# Antibody Fv variants against a HicA family toxin

The target was a bacterial HicA family toxin from a type II toxin-antitoxin system.

Target sequence: MGKYEKIIFQILRGTSDTNIHFSDLIGLLKHFGFEERIKGSHHIFRKTGIEEKVNLQKDGNKAKPYQVKQVRNILITYKLEVKINE

Starting Fv, numbered sequentially along each chain: VH: EVQLVQSGAEVKKPGASVKVSCKASGYTLDNYAIHWVRQAPGQGLEWIGGIIPSVGPTKYRQKFQGRVTMTADTSTSTVYMELSSLRSEDTAVYYCAREPLPTPYPTEPEPQFVWGQGTLVTVSS VL: DVQVTQSPSSLSASVGDRVTITCRSSQSLVNFDGKNLLSWYLHKPGKAPQLLIYEASNRASGVPDRFSGSGSGTDFTLTISSLQPEDFATYYCMQHQYGDLTFGQGTKVEIK

The predicted pose of the binder on its target:
């Protein structure tokens, strides 16, 4: 839990968008309950109640900054809560 | 105009806990991070950690891991910092600060950090 | 961890003097957008820290134009062009490019 919490904190503040691992971004989306479908090299994520779909394509070990920004905007817009001992 | 209003000064004994509040007057905590920073006598400013109330994540400086907990009550626009197992070296003024997140829908033309007035916590035996 | 070091740690000056304070970061503070995420604060005992400069060179709202910031990457400077009586305080630089907030150790500006 602490790994994703710290990464989400970093992403939401818009810090170091060039330094987010692709696998961490994938894991974060799954943590928020997005369903993944893989179509060739594309990882497509959707969640009921969220209009946008997230299309991630691996380019080395890092996510592209625009992908990080897209995820950040969804987290902020929909106020997706991190599950911490409610 | 946004103001952060903190709870009043506290005097505690070693081993106790303290919980400091920080209320955002007139606005929601949506699209902001809340940080806690302290200054011990004769020392500089030291970051303790932060929370993003609308989403929930926290991050604490490693020095405070296991002793600090930050929580939020979004219905009252209030953030709390609890520090446990207090020691004399925890005597300090504790500040909260609001950091604007990089939102595509900003509510302010040039959002900036906003600071609370500070809360003195004195730990003495 | 990012280290931020200010120089000098203290100085004595008179009203009207030009004051220069430097801040050096162990790592570049430039973000993806090319902005330097370094801020300058003024702090007086019993008061909240007051933001002077954000993004290295932008003066915060309501801050007098005698305060200016410059620099990029790892080296930054705060300049007070003509020191006023209310400017005697401790000054901090702060980085927020990396997840933590890191403050310099402070520079105390004292009346000569």

Every structure and binding outcome described here was computed, and none came from a measurement.

## VL F32L and VL G99W

VL F32L with VL G99W was predicted to be deleterious relative to the starting design. VL F32 had rested against target T18 and P65, and VL G99 had made a backbone hydrogen bond to target R13. The variant could not be placed reliably on the target. Tryptophan may have crowded the area around target R13, but neither mutation was tested alone.

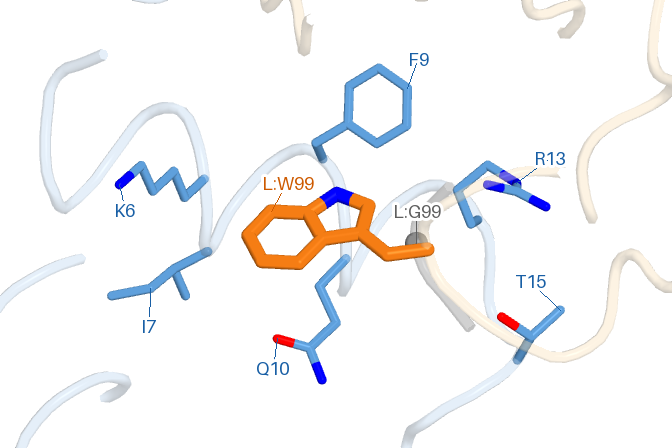
VL G99W near target F9, Q10, R13 and T15, with the old residue in gray, the new one in orange and the target's residues in blue. The close-ups each come from a single predicted structure, whose polar contacts are dashed; the text follows the consensus of the predictions, so the two can differ.

## VH D30R and VH L101Q

Combining VH D30R and VH L101Q was computed to be highly unfavorable. VH D30 had formed a salt bridge with target K79, while VH L101 had lain against target R13 and I76. No dependable binding mode emerged. Arginine would face a like charge and glutamine would put a polar amide into a packing site, so either could have been responsible.

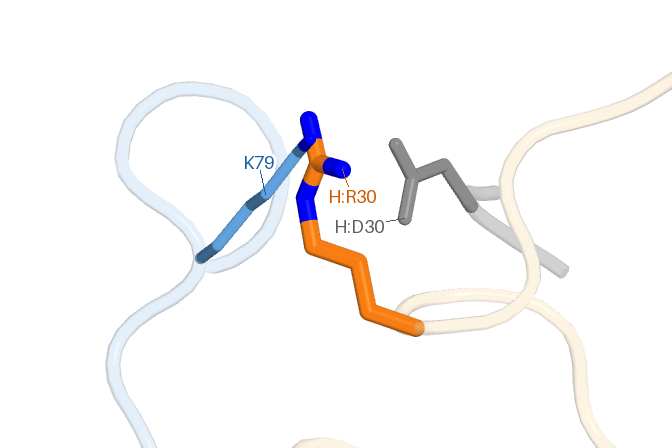
VH D30R beside target K79, overlaid on the earlier design's pose.

## VH P57K and VH E99F

The variant carrying VH P57K and VH E99F was predicted to be severely damaging. VH P57 had sat on a mostly nonpolar patch of target E5, I8, F9, L12 and V82, and VH E99 had paired with the charge of target R13. The new complex was uncertain, plausibly because lysine brought a charge to that patch while phenylalanine removed the salt bridge.

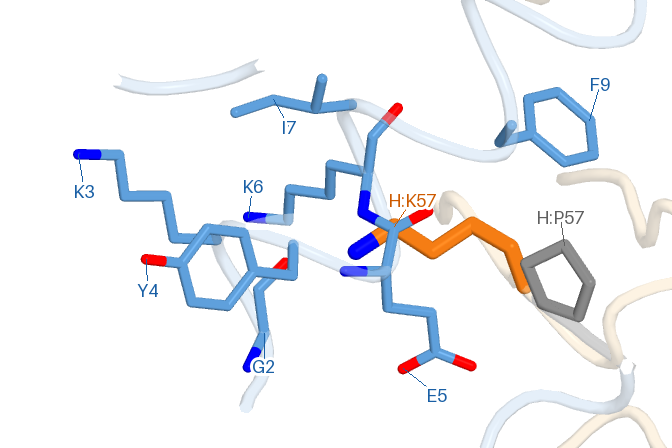
VH P57K near target E5, K6 and F9, superimposed on the earlier pose.

## VH V55T and VH L101V

VH V55T plus VH L101V was expected to reduce affinity sharply. VH V55 had contacted target L12 and L80, and VH L101 had reached target R13 and I76. Although both mutations were conservative, the model found no convincing placement. Threonine's hydroxyl may have been ill suited to the leucines, or the shorter valine may have left a gap.

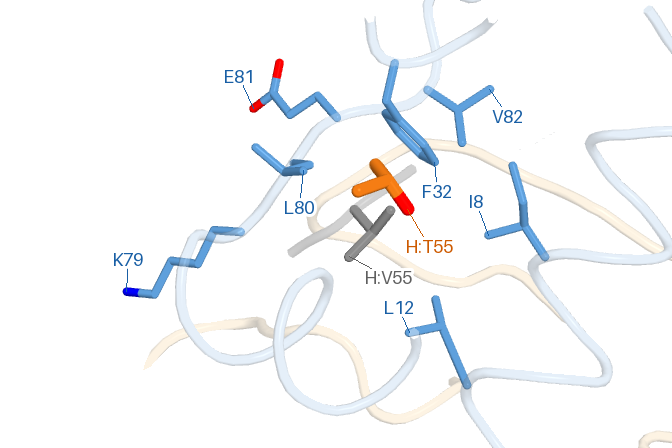
VH V55T among target L12, L80 and V82, shown in the earlier pose.

## VH I52A and VH L101A

Truncating side chains with VH I52A and VH L101A was predicted to be strongly deleterious. VH I52 had covered target F9 and L12, close to where VH L101 met target R13 and I76. Alanine offers little surface for such packing, which probably explains why the Fv had no well-defined position.

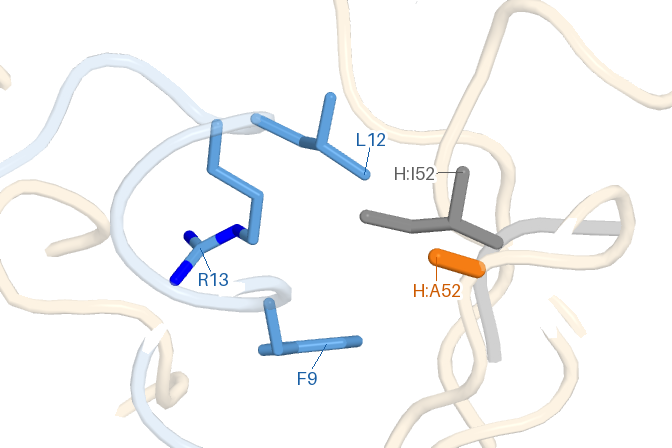
VH I52A with target F9, L12 and R13, mapped onto the earlier pose.

## VH E99Y and VH P102Y

Together, VH E99Y and VH P102Y were computed to be very unfavorable. Both original residues had packed against target R13, with VH E99 also supplying a salt bridge and VH P102 also touching target R72. The variant gave no trustworthy structure. Lost charge pairing and added aromatic bulk were both possible causes.

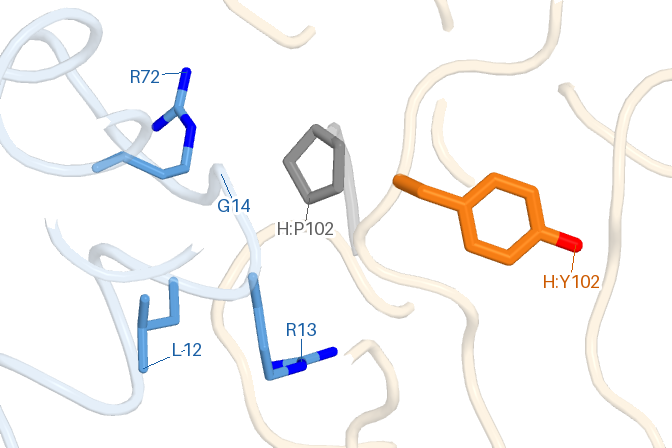
VH P102Y near target R13, G14 and R72, overlaid on the earlier pose.

## VH N31I and VH I52L

VH N31I paired with VH I52L was expected to reduce affinity greatly. VH N31 had only grazed target I76, whereas VH I52 had been seated on target F9 and L12. Leucine keeps isoleucine's size and hydrophobicity, so branching may have mattered. With no reliable complex to inspect, however, an effect of VH N31I could not be excluded.

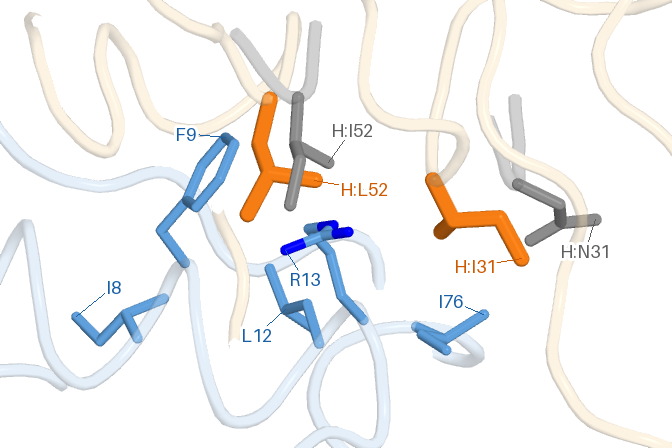
VH I52L and VH N31I with target F9, L12 and I76, placed in the earlier pose.

## VL G99D

On its own, VL G99D was predicted to be highly beneficial, and it replaced the start as the best design so far. Aspartate kept the backbone hydrogen bond to target R13, added hydrogen bonds to target Q10 and T15, and packed against that glutamine. VH E99 stopped packing against target R13 but retained its salt bridge. The gain probably came from a short, acidic side chain reaching polar groups that glycine could not, next to a positive charge.

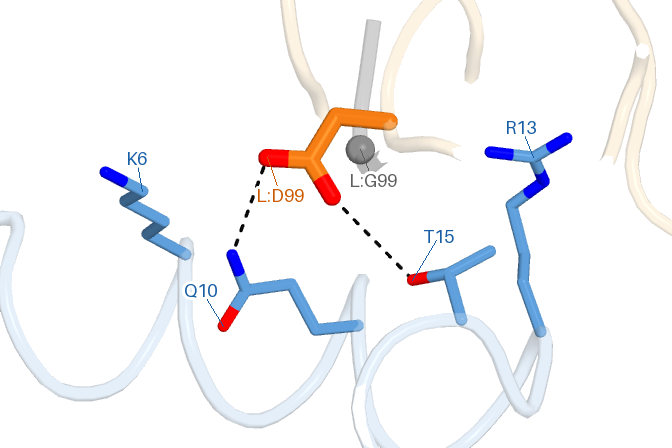
VL G99D among target K6, Q10, R13 and T15.

## VH E99A and VL Y98W

Added to the VL G99D design, VH E99A and VL Y98W were predicted to be very damaging. VH E99 had held target R13 by a salt bridge, and VL Y98 had held it by a backbone hydrogen bond. The variant's binding mode was unresolved. Tryptophan could in principle keep a backbone bond, making the missing carboxylate the likelier cause, though this was not isolated.

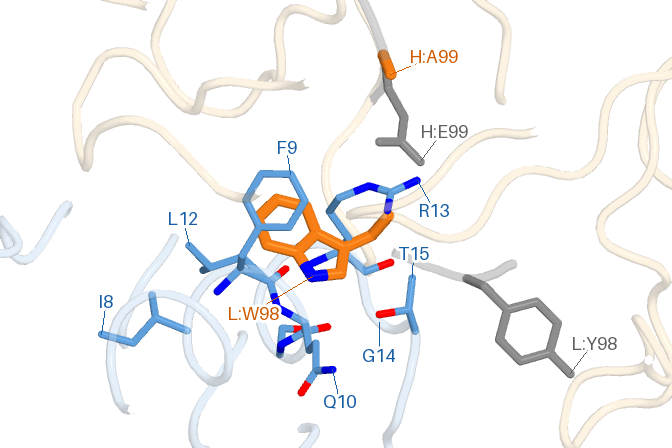
VL Y98W and VH E99A around target R13, G14 and T15, superimposed on the earlier pose.

## VH G56E

VH G56E was computed to be unfavorable. Like glycine, glutamate made only glancing contact with target E5. Elsewhere, VH Y105 gained a hydrogen bond to target T77, but packing was lost between VH D30 and target K79, VH P57 and target L12, and VH L101 and target I76. Glycine may have allowed a CDR-H2 shape that seated the wider interface.

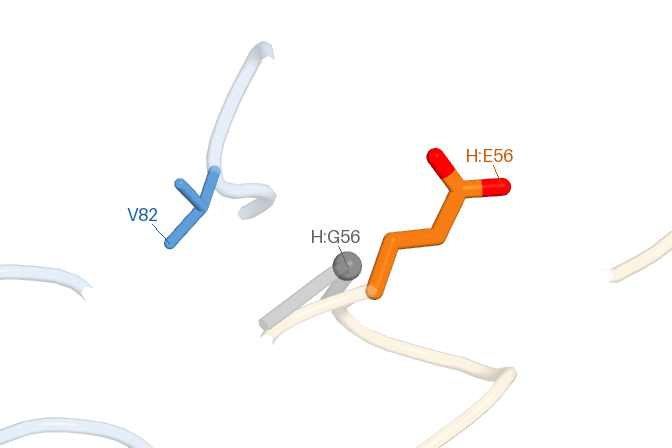
VH G56E shown with target V82.

## VH V55F and VL Q97K

VH V55F with VL Q97K was expected to enhance affinity, and both joined VL G99D in the best design so far. Valine had packed against target L12, whereas phenylalanine also reached target L75, I76, K79 and L80 and kept the backbone hydrogen bond with target V82. VL K97 turned a marginal contact into a backbone hydrogen bond to target T15.

VH P104 and VL L37 picked up target I76 and T15, respectively, while VH D30 lost its salt bridge and packing with target K79, and VH P57 lost target L12. Fuller coverage of the hydrophobic patch plausibly helped, but the credit could not be divided between the mutations.

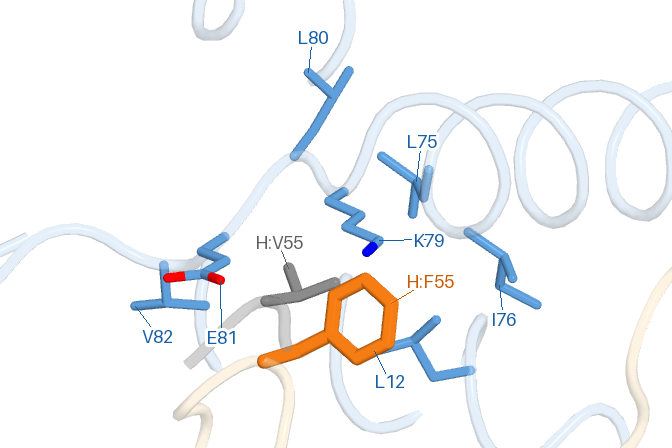
VH V55F among target L12, L75, I76, K79 and L80.

## VL Y98M and VL D99R

Against that design, VL Y98M and VL D99R were predicted to be strongly deleterious. VL Y98 had made a backbone hydrogen bond to target R13, and VL D99 had leaned on target Q10. No credible complex was obtained. Reversing the charge so near target R13 may have caused repulsion, and losing the tyrosine ring may have unsettled CDR-L3.

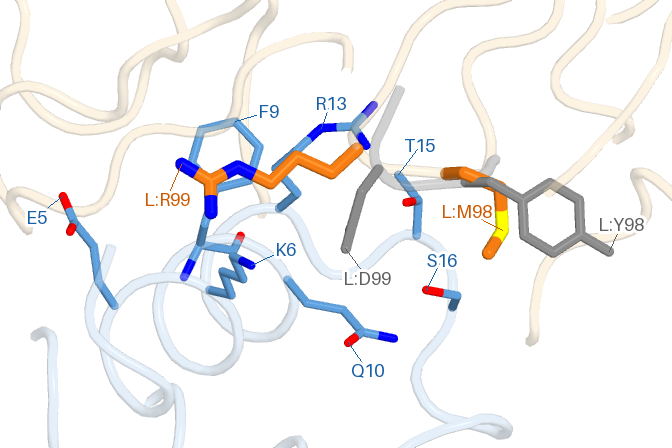
VL Y98M and VL D99R near target Q10, R13 and T15, shown in the earlier pose.

## VH F55P and VL D99M

A large reduction in affinity was expected from VH F55P with VL D99M. The mutations removed the ring that had spanned target L12, L75 and L80 and the carboxylate beside target Q10, and the Fv's placement became uncertain. Proline also restricts the backbone and lacks an amide hydrogen, which could have disturbed the main-chain bond with target V82.

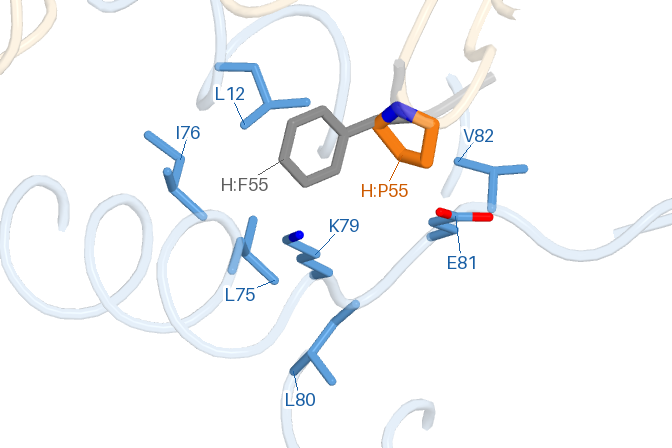
VH F55P facing target L12, L75, L80 and V82, mapped onto the earlier pose.

## VH S54T and VH F55L

VH S54T and VH F55L were together predicted to be neutral and were not carried forward. Serine and threonine alike only brushed target E81. VH L55 kept target L12, L75 and K79 and the backbone bond with target V82, while trading target I76 and L80 for E81. This suggested that a large aliphatic side chain could stand in for the aromatic ring.

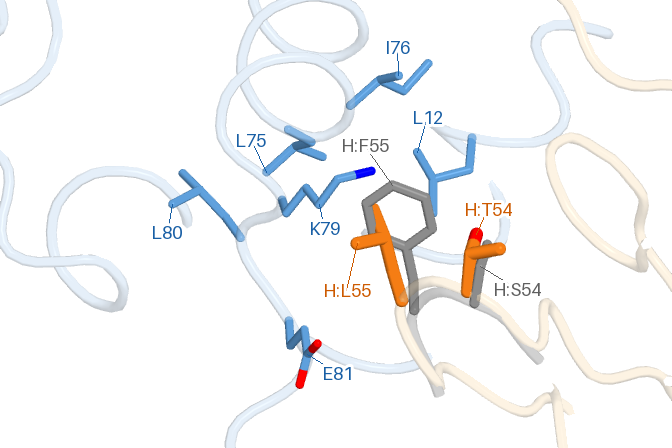
VH F55L and VH S54T with target L12, L75, K79 and E81.

## VH P102Y

Tested alone, VH P102Y was predicted to be damaging. Proline had packed against target R13 and R72; tyrosine instead lay against target G14 and made a main-chain hydrogen bond with target R13. VL F32 gained target D17, but VH P104 lost target N73 and I76. The larger residue apparently shifted CDR-H3 away from that helix.

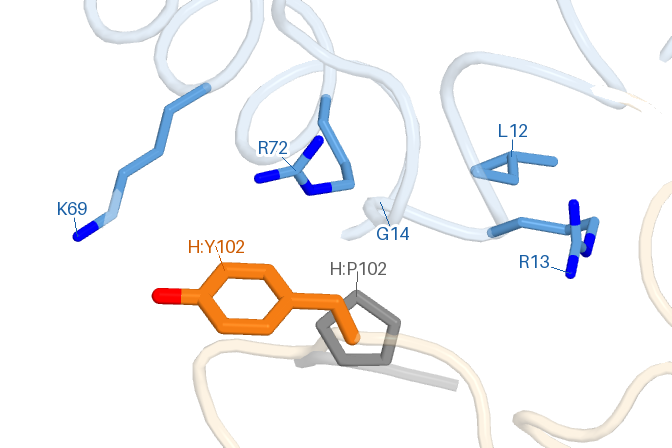
VH P102Y beside target R13, G14, K69 and R72.

## VH F55E and VH E99Q

The combination of VH F55E and VH E99Q was computed to be highly unfavorable. VH F55 had covered the patch around target L12 and L75, and VH E99 had formed the salt bridge to target R13. The new contacts could not be modelled with confidence. Burying a carboxylate among leucines and neutralizing the arginine's partner were each likely to be costly.

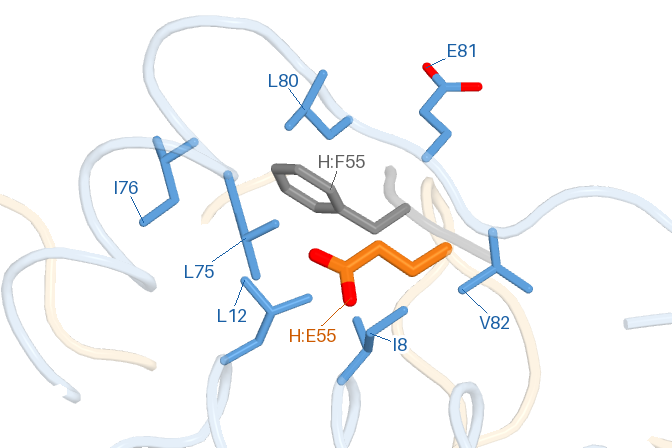
VH F55E among target L12, L75, I76 and L80, overlaid on the earlier pose.

## VH P102V

VH P102V was expected to reduce affinity. Valine retained target R72 but packed against target G14 in place of R13, and a new hydrogen bond from VH Y105 to target T77 did not compensate. Tyrosine had also given up packing against target R13, suggesting that proline's compact, rigid ring fitted this site particularly well.

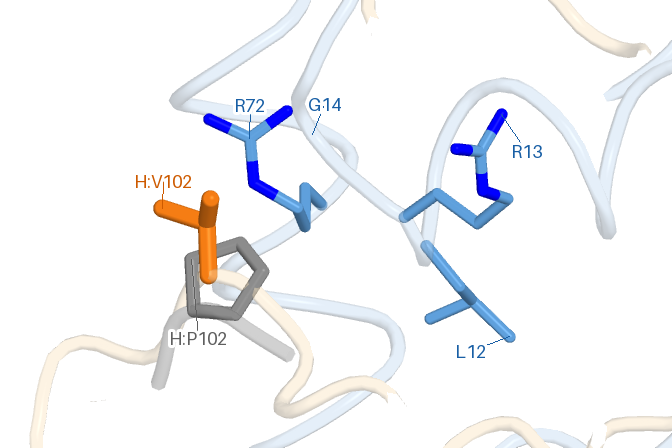
VH P102V with target L12, R13, G14 and R72.

## VH P57V and VL F32S

VH P57V with VL F32S was predicted to be advantageous, and both mutations were kept. VH V57 stayed on target E5, I8 and F9 but no longer reached V82, and VL S32 touched target P65 as phenylalanine had. VH F55 lost its backbone hydrogen bond with target V82. These contacts did not explain the gain, and neither mutation was tested separately.

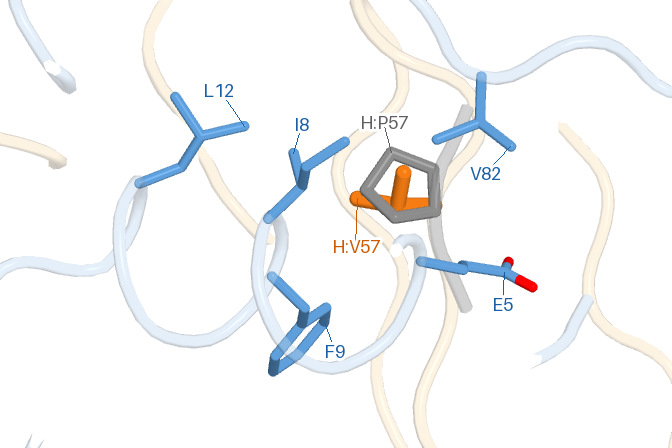
VH P57V near target E5, I8, F9, L12 and V82.

## The final design

The best design overall carried VH V55F, VH P57V, VL F32S, VL Q97K and VL G99D, which together were expected to enhance affinity greatly over the start. Its interface was modelled with confidence, and in it VL D99 joined VH E99 in forming a salt bridge with target R13.

Final sequence: VH: EVQLVQSGAEVKKPGASVKVSCKASGYTLDNYAIHWVRQAPGQGLEWIGGIIPSFGVTKYRQKFQGRVTMTADTSTSTVYMELSSLRSEDTAVYYCAREPLPTPYPTEPEPQFVWGQGTLVTVSS VL: DVQVTQSPSSLSASVGDRVTITCRSSQSLVNSDGKNLLSWYLHKPGKAPQLLIYEASNRASGVPDRFSGSGSGTDFTLTISSLQPEDFATYYCMQHKYDDLTFGQGTKVEIK

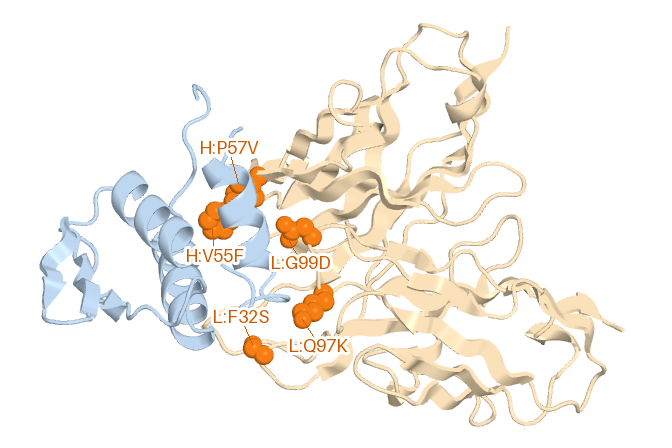
The whole final complex, with the target in pale blue, the binder in pale orange and side chains that differ from the start as orange spheres.

## What the predictions favor against this target

The predictions favored an acidic, closely fitted site around target R13. VH E99 and VL D99 supplied the charges, VL H96 and Y98 made backbone hydrogen bonds, and VH H35, L101 and P102 provided packing. Aspartate at VL 99 was the only benefit isolated by a single mutation. Nearby, VL K97 and L37 engaged target T15.

They also favored nonpolar CDR-H2 side chains over the target's hydrophobic surface: isoleucine at VH 52 against target F9 and L12, a large residue such as phenylalanine or leucine at VH 55 against target L12 and L75, and a compact one such as valine at VH 57 against target I8 and F9. At the edge, VH T58 hydrogen-bonded to target E5. An aromatic ring at VL 32 and the salt bridge from VH D30 to target K79 both appeared dispensable.

Single mutations argued for keeping glycine at VH 56 and proline at VH 102. Paired mutations, which gave less direct evidence, argued against removing the charge at VH 99, altering VH I52 or L101, placing a polar residue or proline at VH 55 or lysine at VH 57, and putting a bulky or positive side chain at VL 99.